Designing a minibinder against a Bacillaceae head-tail connector protein

A phenylalanine on one of the target's helices stands out in this site, a mixed surface that also holds a tryptophan, leucines and glutamates. The target is a head-tail connector protein from Bacillaceae, possibly a single domain, and the binder is a helical chain of 92 residues. Nothing here is measured: structures and binding effects alike are computational predictions.

Target: MATAEELLPEVKEWLRVDGDDENKTILTLLYSAKSILKGSGVPEVTDTDDKELFEQYKLAIFLCVTHFHENRIPVVTGMTAANLPFSLQSIILQLKAGALPHEPRET

Starting design: MTRDEKLEFFLETLAYPLVRLDDYYERFKAEDPDLDKETFIRNARRDTIDTAEGLLRRLFPGAFKSPSEVRRAAIEALRELVAEERRREAAQ

Structure prediction before any mutation:
Amino acid sequence: MATAEELLPEVKEWLRVDGDDENKTILTLLYSAKSILKGSGVPEVTDTDDKELFEQYKLAIFLCVTHFHENRIPVVTGMTAANLPFSLQSIILQLKAGALPHEPRET
Amino acid sequence: MTRDEKLEFFLETLAYPLVRLDDYYERFKAEDPDLDKETFIRNARRDTIDTAEGLLRRLFPGAFKSPSEVRRAAIEALRELVAEERRREAAQ
Repeated sequence: MATAEELLPEVKEWLRVDGDDENKTILTLLYSAKSILKGSGVPEVTDTDDKELFEQYKLAIFLCVTHFHENRIPVVTGMTAANLPFSLQSIILQLKAGALPHEPRET
Repeated sequence: MTRDEKLEFFLETLAYPLVRLDDYYERFKAEDPDLDKETFIRNARRDTIDTAEGLLRRLFPGAFKSPSEVRRAAIEALRELVAEERRREAAQ
């Protein structure tokens, strides 16, 4: 599964946030990141998919959350991938195409 | 995946478009006809280095003594991965 609630502990470690004071805010950022990817045409990836694809999906989510959190950007309805840095937009395009940086591994 | 395996995979993911920037420019220009190519390439490289720097800081928080050391390591890692990807494509 890859719900915002399930990603919260990992993204908190990624952001290096201690305690629970920011949980609601971070959850909102997680929901917004998932919404941006979905609106861009990226299907949800879960832990039952290919592990590298799932890690790539999580990277895109976490980078998006990091961008909003570090820049203190208020999340608004209607934000799109077009406002994100190139590094994140390119990952979104890779996810849409199912492209990995190297040949698929045996599973 | 181990932390080292995650870092390598994430950096490869970031390096992948750097070998293909002309293709990415054409995609982005289709949505923004005024987009200057030189500006696009410069911004794409800077954004990618910034992101790689963040990855290094987050995955190996005690490994570096200064922000400039982290950035230099990110640039060096991306350069090697771009070179590797170019060799891989040339072999096709």

The binder's first helix runs past target Glu55, Gln94 and Phe86, and its second past Phe86, Ser87 and Trp14. Mutated residues always belong to the binder. Each variant is built on and compared with the working design, the best so far.

The first variant changes Lys6 to Arg and Phe10 to Tyr. Lys6 forms a salt bridge with target Glu10, and Phe10 packs against target Trp14, Glu55 and Leu59. In simulations of the complex, this variant is predicted to bind more favorably, and it becomes the working design. Arg6 pairs with Glu55, despite the like charge of target Lys58 nearby. Tyr10 keeps the ring's packing and adds a hydrogen bond to Glu55, so both mutations may profit from that carboxylate.

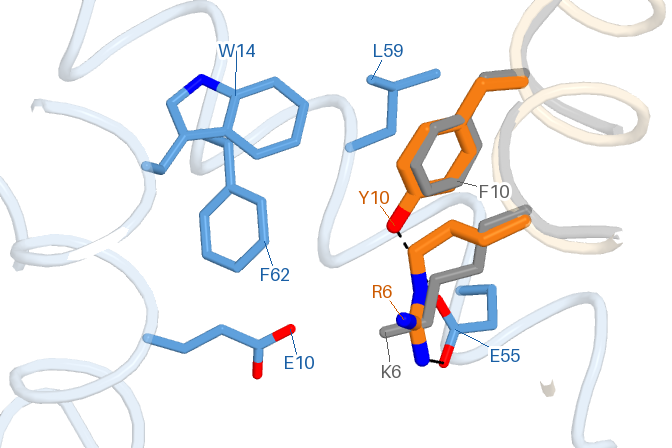
Phe10 to Tyr and Lys6 to Arg near target Glu10, Trp14, Glu55 and Leu59, with old side chains gray, new ones orange and target residues blue. Each close-up shows one of several predicted models, with close polar atoms joined by dashes; some don't hold up in repeat predictions, and the text doesn't count them.

Next come Leu21 to Phe and Arg58 to His. Leu21 rests on target Phe86, while Arg58 lies against target Trp14, hydrogen-bonds to its backbone and pairs with Glu70. With these mutations, the binder is predicted to bind less strongly. His58 keeps the Trp14 contacts but, shorter and mostly neutral, loses the salt bridge. Phe21 and binder Tyr24 both come off Phe86, so either region could be responsible.

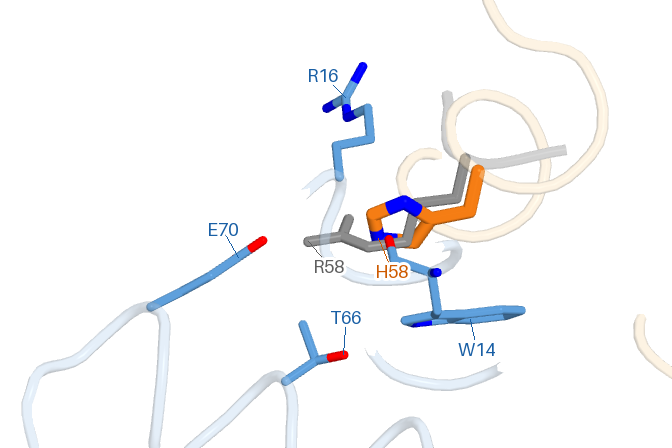
Arg58 to His beside target Trp14, Arg16 and Glu70.

Another variant combines Glu12 to Leu, Tyr24 to Phe, Thr51 to Leu and Leu55 to Ile. On the target, Glu12 touches Pro101 and His102, Tyr24 covers Phe86, Ser90 and Leu93, Thr51 meets Leu63 and hydrogen-bonds to Ser87, and Leu55 touches Trp14. The predicted outcome is a large loss. Phe24, Leu51 and Ile55 keep their packing partners, but Leu12 makes no lasting contact and Leu51 cannot hydrogen-bond to Ser87. Lost polar contacts may explain the drop, although binder Thr48 picks up a bond to Ser87.

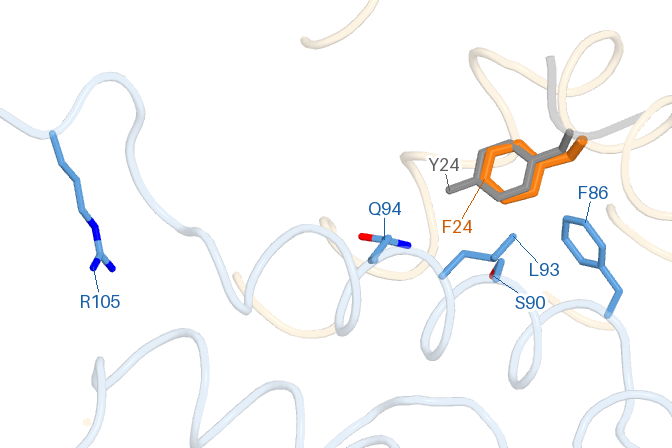
Tyr24 to Phe beside target Phe86, Ser90 and Leu93.

Arg20 to Lys is paired with Ala44 to Pro. Arg20 grazes target Pro104, and Ala44 sits against target Phe86. Modelled binding is far weaker than the working design's. Lys20 is free of the target. Pro44 still meets Phe86, but binder Tyr24 loses Phe86 and Ser90. Proline lacks the amide hydrogen a helix needs and may distort the second helix.

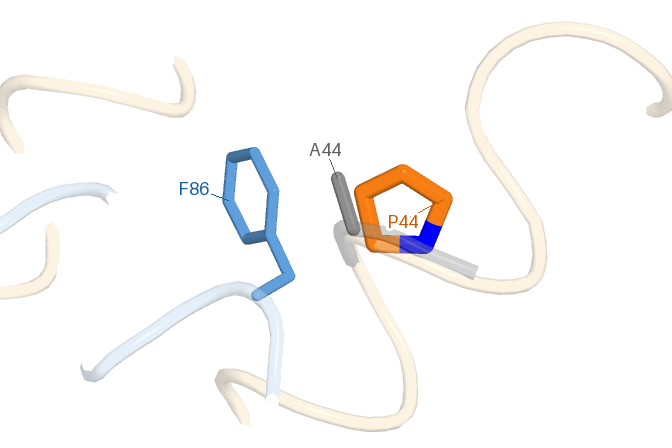
Ala44 to Pro beside target Phe86.

The next mutations are Arg6 to His and Thr13 to Arg. Arg6 pairs with target Glu55, while Thr13 packs against target Gln56, Leu59 and Ile91 and bonds through its backbone to Gln94. In simulations, the variant is predicted to bind about as favorably as the working design, which stays unchanged. Arg13 gains a salt bridge to target Glu52, but His6 only hydrogen-bonds to Glu55, and binder Tyr10 loses that residue. Gains and losses plausibly cancel.

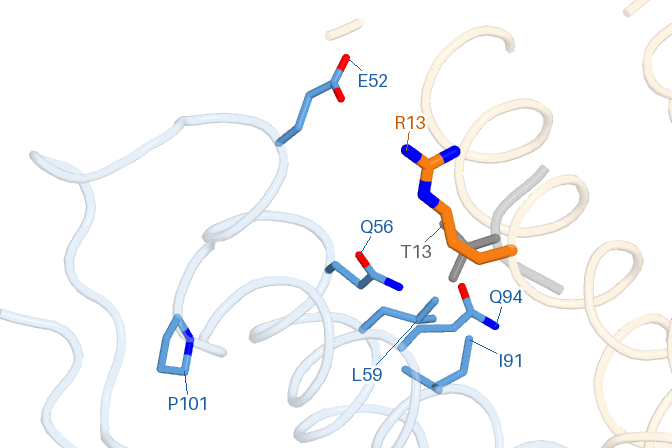
Thr13 to Arg among target Glu52, Gln56, Ile91 and Gln94.

Tyr16 to Gln comes with Arg27 to Phe. Tyr16 lies against target Gln94 and Ala99, and Arg27 brushes target Leu93. So mutated, the binder is expected to bind about as strongly, and the working design stands. Gln16 only skims Gln94, while Phe27 settles onto Leu93, perhaps trading one patch of packing for another.

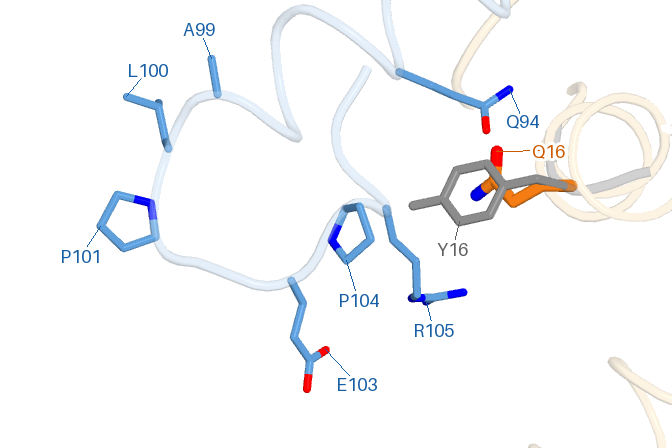
Tyr16 to Gln near target Gln94, Ala99 and Pro101.

The following variant changes Phe9 to Leu and Pro17 to Ala. Phe9 contacts target Glu52, Glu55, Gln56 and Pro101, and Pro17 contacts target Phe86 and Ser90. The computed outcome is an improvement, and both mutations enter the working design. Leu9 gives up Pro101 and Ala17 gives up Ser90, while binder Thr13 now hydrogen-bonds to Gln56. Thinner packing does not explain a gain, but replacing a proline may let the first helix form more regularly.

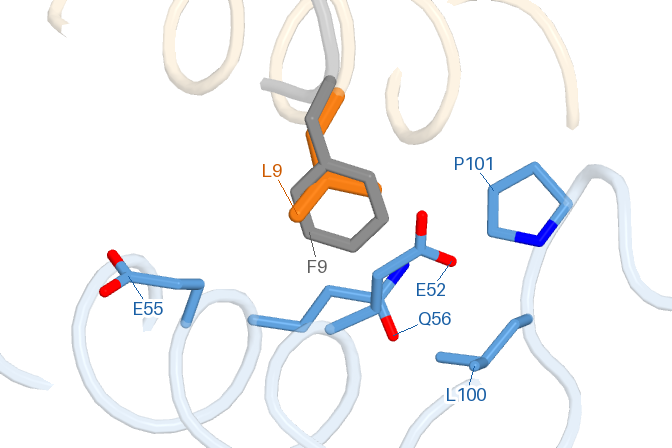
Phe9 to Leu near target Glu52, Glu55, Gln56 and Pro101.

Phe40 to Asn is tried with Leu59 to Ile. Phe40 packs against target Phe86, and binder Leu59 against target Trp14. This variant's predicted binding is much weaker. Neither new side chain holds a contact, and binder Ala17 also leaves Phe86. A small polar amide and a differently branched chain probably leave both target rings less well covered.

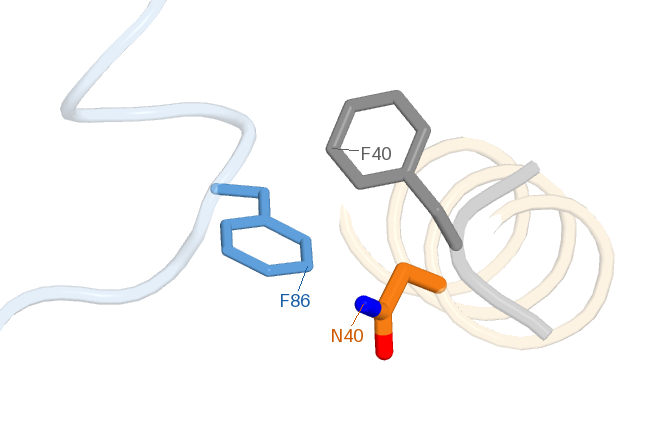
Phe40 to Asn beside target Phe86.

Next are Arg6 to Lys, Thr13 to Trp, Ala17 to Thr and Phe28 to Leu. On the target, Arg6 now bridges Glu10 and Glu55, Thr13 meets Gln56, Ile91 and Gln94, Ala17 touches Phe86, and Phe28 touches Phe86 and Gln89. In the modelled complex, the variant is expected to bind far less favorably. Trp13 reaches target Leu59, and Thr17 hydrogen-bonds to Ser90 and Gln94. However, Lys6 loses its salt bridges, Leu28 detaches, and binder Tyr10 stops packing on Trp14 and Glu55. The added bulk may push the helix out of place.

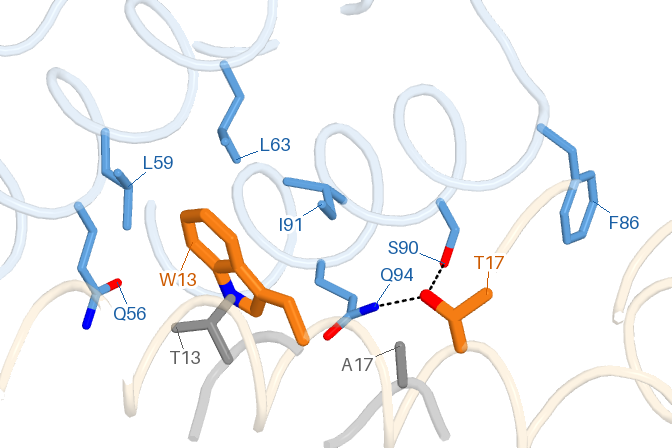
Thr13 to Trp and Ala17 to Thr near target Gln56, Phe86, Ser90, Ile91 and Gln94.

Arg6 to Asn and Phe40 to Met replace the partners of target Glu10 and Glu55 and of target Phe86, respectively. With this pair, the binder is predicted to bind less strongly. Asn6 hardly reaches Glu55, and Met40 does not stay on Phe86. Losing the charge, the ring contact or both could account for this.

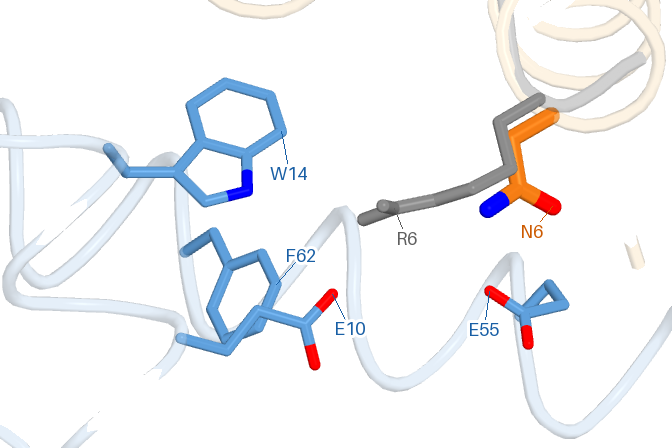
Arg6 to Asn near target Glu10, Trp14 and Glu55.

Another variant carries Asp47 to Trp and Leu55 to Phe. Asp47 touches target Phe86 and hydrogen-bonds to its backbone, and Leu55 touches target Trp14. The modelled outcome is a large loss. Trp47 spreads over target Pro85, Ser87 and Leu88, and Phe55 adds target Leu59 and Leu63. Yet the backbone bond disappears and binder Thr51 leaves Ser87, suggesting that extra packing cannot replace these hydrogen bonds.

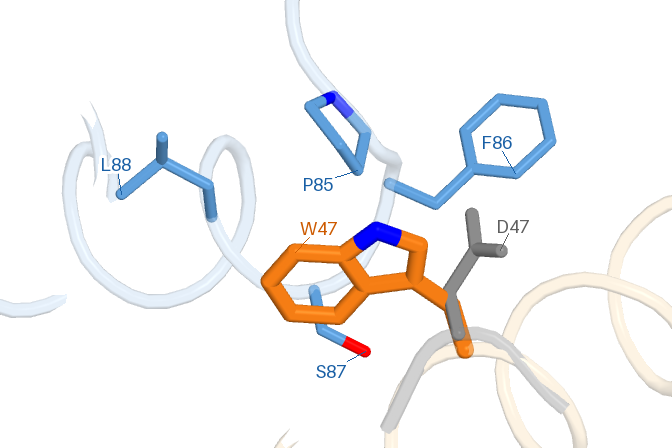
Asp47 to Trp beside target Pro85, Phe86, Ser87 and Leu88.

Tyr10 to Glu accompanies Leu14 to Ala. Tyr10 packs among target Trp14, Glu55 and Leu59 and hydrogen-bonds to Glu55, while Leu14 touches target Ile91. Computed binding is far weaker than the working design's. The new glutamate still meets Trp14 and Leu59 but loses Glu55, which probably repels it. Ala14 appears too short for Ile91.

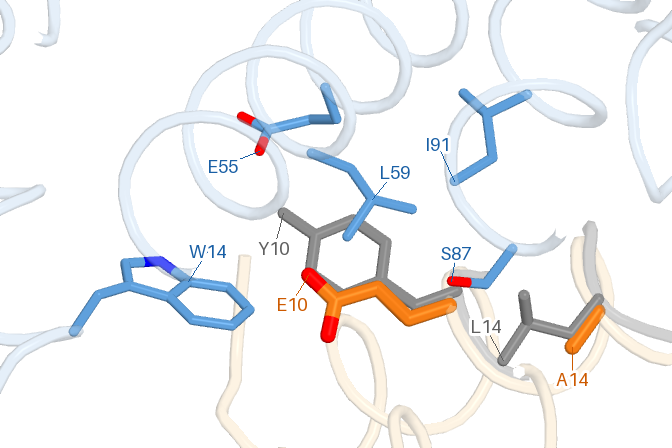
Tyr10 to Glu and Leu14 to Ala near target Trp14, Glu55, Leu59 and Ile91.

Met1 to Ile comes with Glu12 to Tyr. Met1 rests on target Glu55, and Glu12 by now has no lasting target contact. In simulations, this variant is predicted to bind less favorably. Ile1 keeps Glu55 and Tyr12 gains target Leu100, so the contacts offer no clear reason.

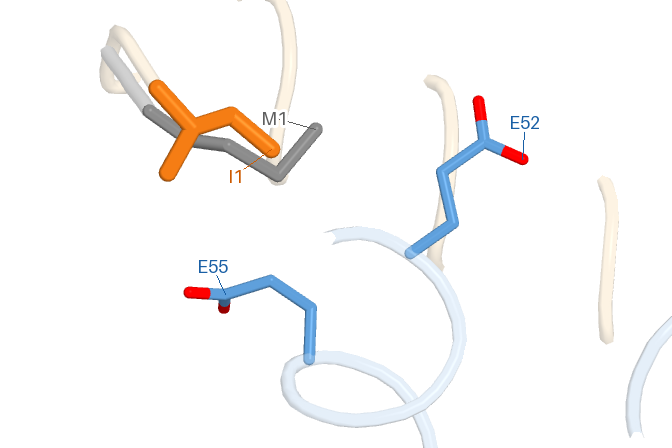
Met1 to Ile near target Glu52 and Glu55.

Phe40 to Tyr and Ala44 to Phe both change residues lying against target Phe86. With these mutations, the binder is expected to bind much less strongly. Both new rings touch Phe86, and Phe44 also reaches Ser87 and Ser90, but binder Ala17, Leu21 and Tyr24 all lose Phe86. The larger side chains seem to crowd the pocket that receives it.

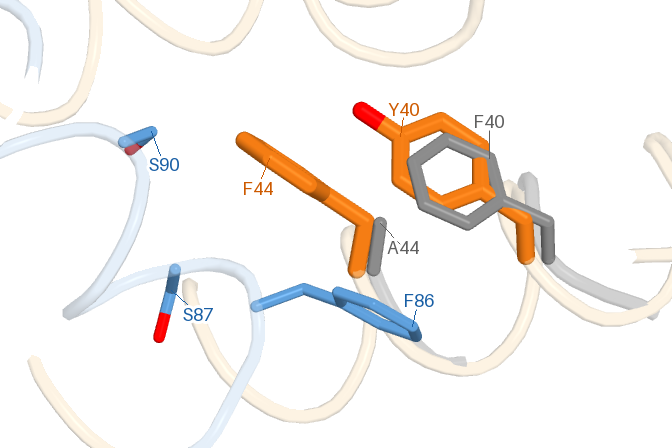
Ala44 to Phe and Phe40 to Tyr around target Phe86, Ser87 and Ser90.

The next variant combines Met1 to Arg, Asp47 to Trp, Arg57 to Tyr and Pro61 to Asp. On the target, Met1 touches Glu55, Asp47 bonds to the Phe86 backbone, Arg57 grazes Arg16, and Pro61 packs against Arg16. The predicted outcome is a large loss. Arg1 and Tyr57 change little, Asp61 leaves Arg16, and Trp47 packs on Pro85 and Phe86 without the hydrogen bond. That bond is a recurring suspect, though its effect is not isolated.

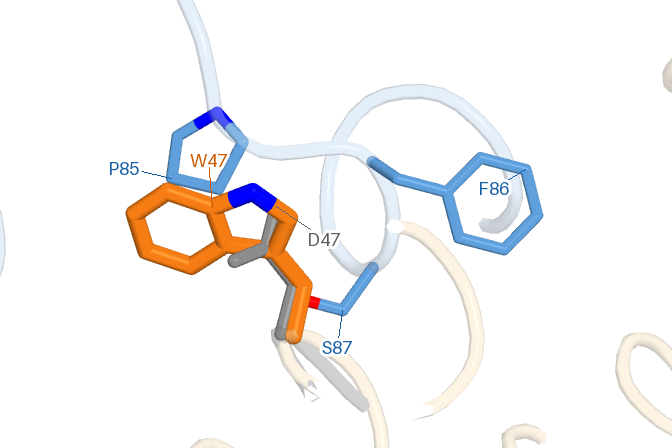
Asp47 to Trp beside target Pro85, Phe86 and Ser87.

Leu14 to Met, Tyr16 to Val, Arg27 to Ile and Phe40 to Met alter residues touching target Ile91, Gln94, Leu93 and Phe86, respectively. This variant's modelled binding is weaker. The first three keep their partners, and Met14 adds target Ser87. Met40 again misses Phe86, making it a plausible cause.

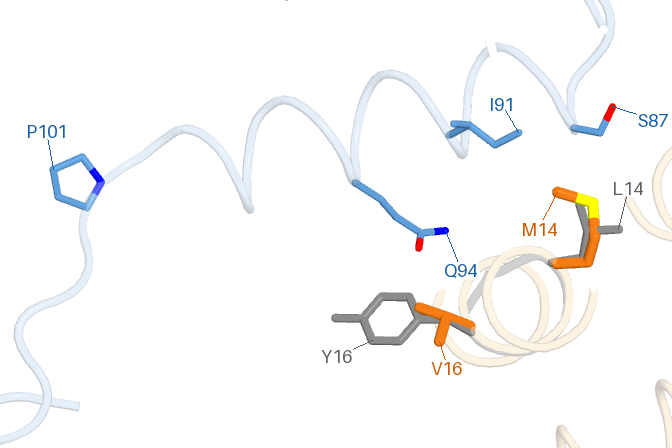
Leu14 to Met and Tyr16 to Val near target Ser87, Ile91 and Gln94.

Glu12 to Trp, Phe40 to Leu, Arg58 to Leu and Glu85 to Asp are tried together. Glu12 and Glu85 have no lasting target contacts, Phe40 meets target Phe86, and Arg58 engages target Trp14, Arg16 and Glu70. In simulations, the variant is predicted to bind far less favorably. Its placement is too uncertain to assign contacts. Leucine cannot form the Glu70 salt bridge or supply a ring beside Phe86, but any explanation is tentative.

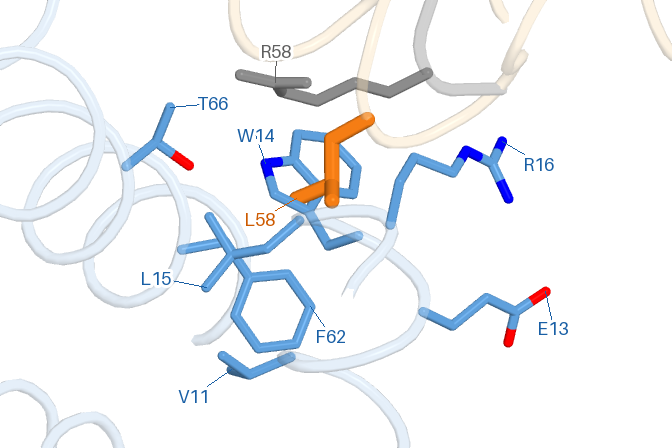
Arg58 to Leu near target Trp14, Arg16 and Thr66, with the variant laid onto the earlier design's pose.

Another variant carries Thr13 to Met, Gly54 to Asp, Leu55 to Ile and Phe60 to Leu. Thr13 meets target Gln56, Ile91 and Gln94, Leu55 touches target Trp14, and Gly54 and Phe60 have no lasting target contacts. With these mutations, the binder is predicted to bind more strongly, and all are kept. Met13 packs against Gln56, Ile91 and Gln94, retaining the backbone bond to Gln94. Asp54 brushes target Trp14, Leu63 and Thr66, Ile55 shifts to target Leu59, and Leu60 stays clear. Flexible methionine may fit well here, and replacing glycine may steady the helix. Ile55 also appeared in a much poorer variant, and no single mutation can be credited.

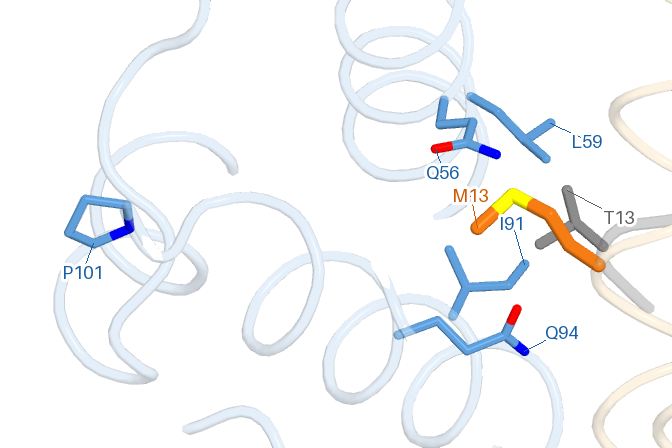
Thr13 to Met among target Gln56, Leu59, Ile91 and Gln94.

This variant is the best overall, with a confidently modelled interface and predicted binding far better than the start's. It carries Lys6 to Arg, Phe9 to Leu, Phe10 to Tyr, Thr13 to Met, Pro17 to Ala, Gly54 to Asp, Leu55 to Ile and Phe60 to Leu.

Final design: MTRDERLELYLEMLAYALVRLDDYYERFKAEDPDLDKETFIRNARRDTIDTAEDILRRLLPGAFKSPSEVRRAAIEALRELVAEERRREAAQ

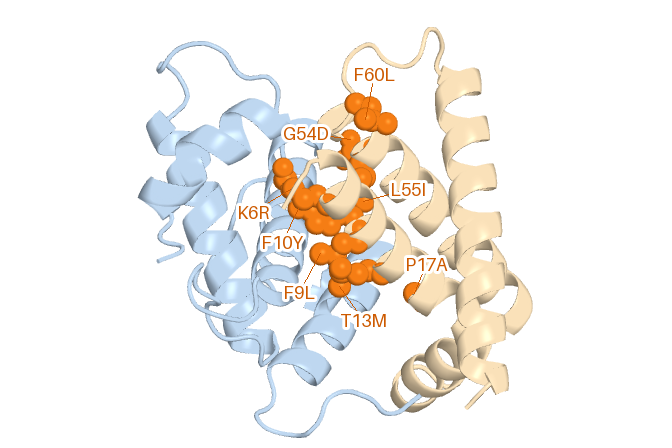
The final complex, with the target pale blue, the binder pale orange and side chains that differ from the start as orange spheres.

Since mutations always come in groups, preferences at single positions remain inferences. The predictions favor enclosing target Phe86 with binder Leu21, Tyr24, Phe28 and Phe40, leaving room with small alanines at 17 and 44. Beside this pocket, they favor short polar side chains: Asp47 for the Phe86 backbone and Thr51 for target Ser87. Around target Trp14, Glu10, Glu55 and Glu70, they favor long positive side chains at binder positions 6 and 58, a tyrosine that packs and hydrogen-bonds at 10, and leucine at 59. Binder Met13 and Leu14 supply nonpolar cover for target Ile91.

The predictions disfavor proline within the contact helices, an acid facing target Glu55, replacing binder Phe40, and large rings at binder positions 13, 44 or 47, where new packing comes with the loss of established contacts.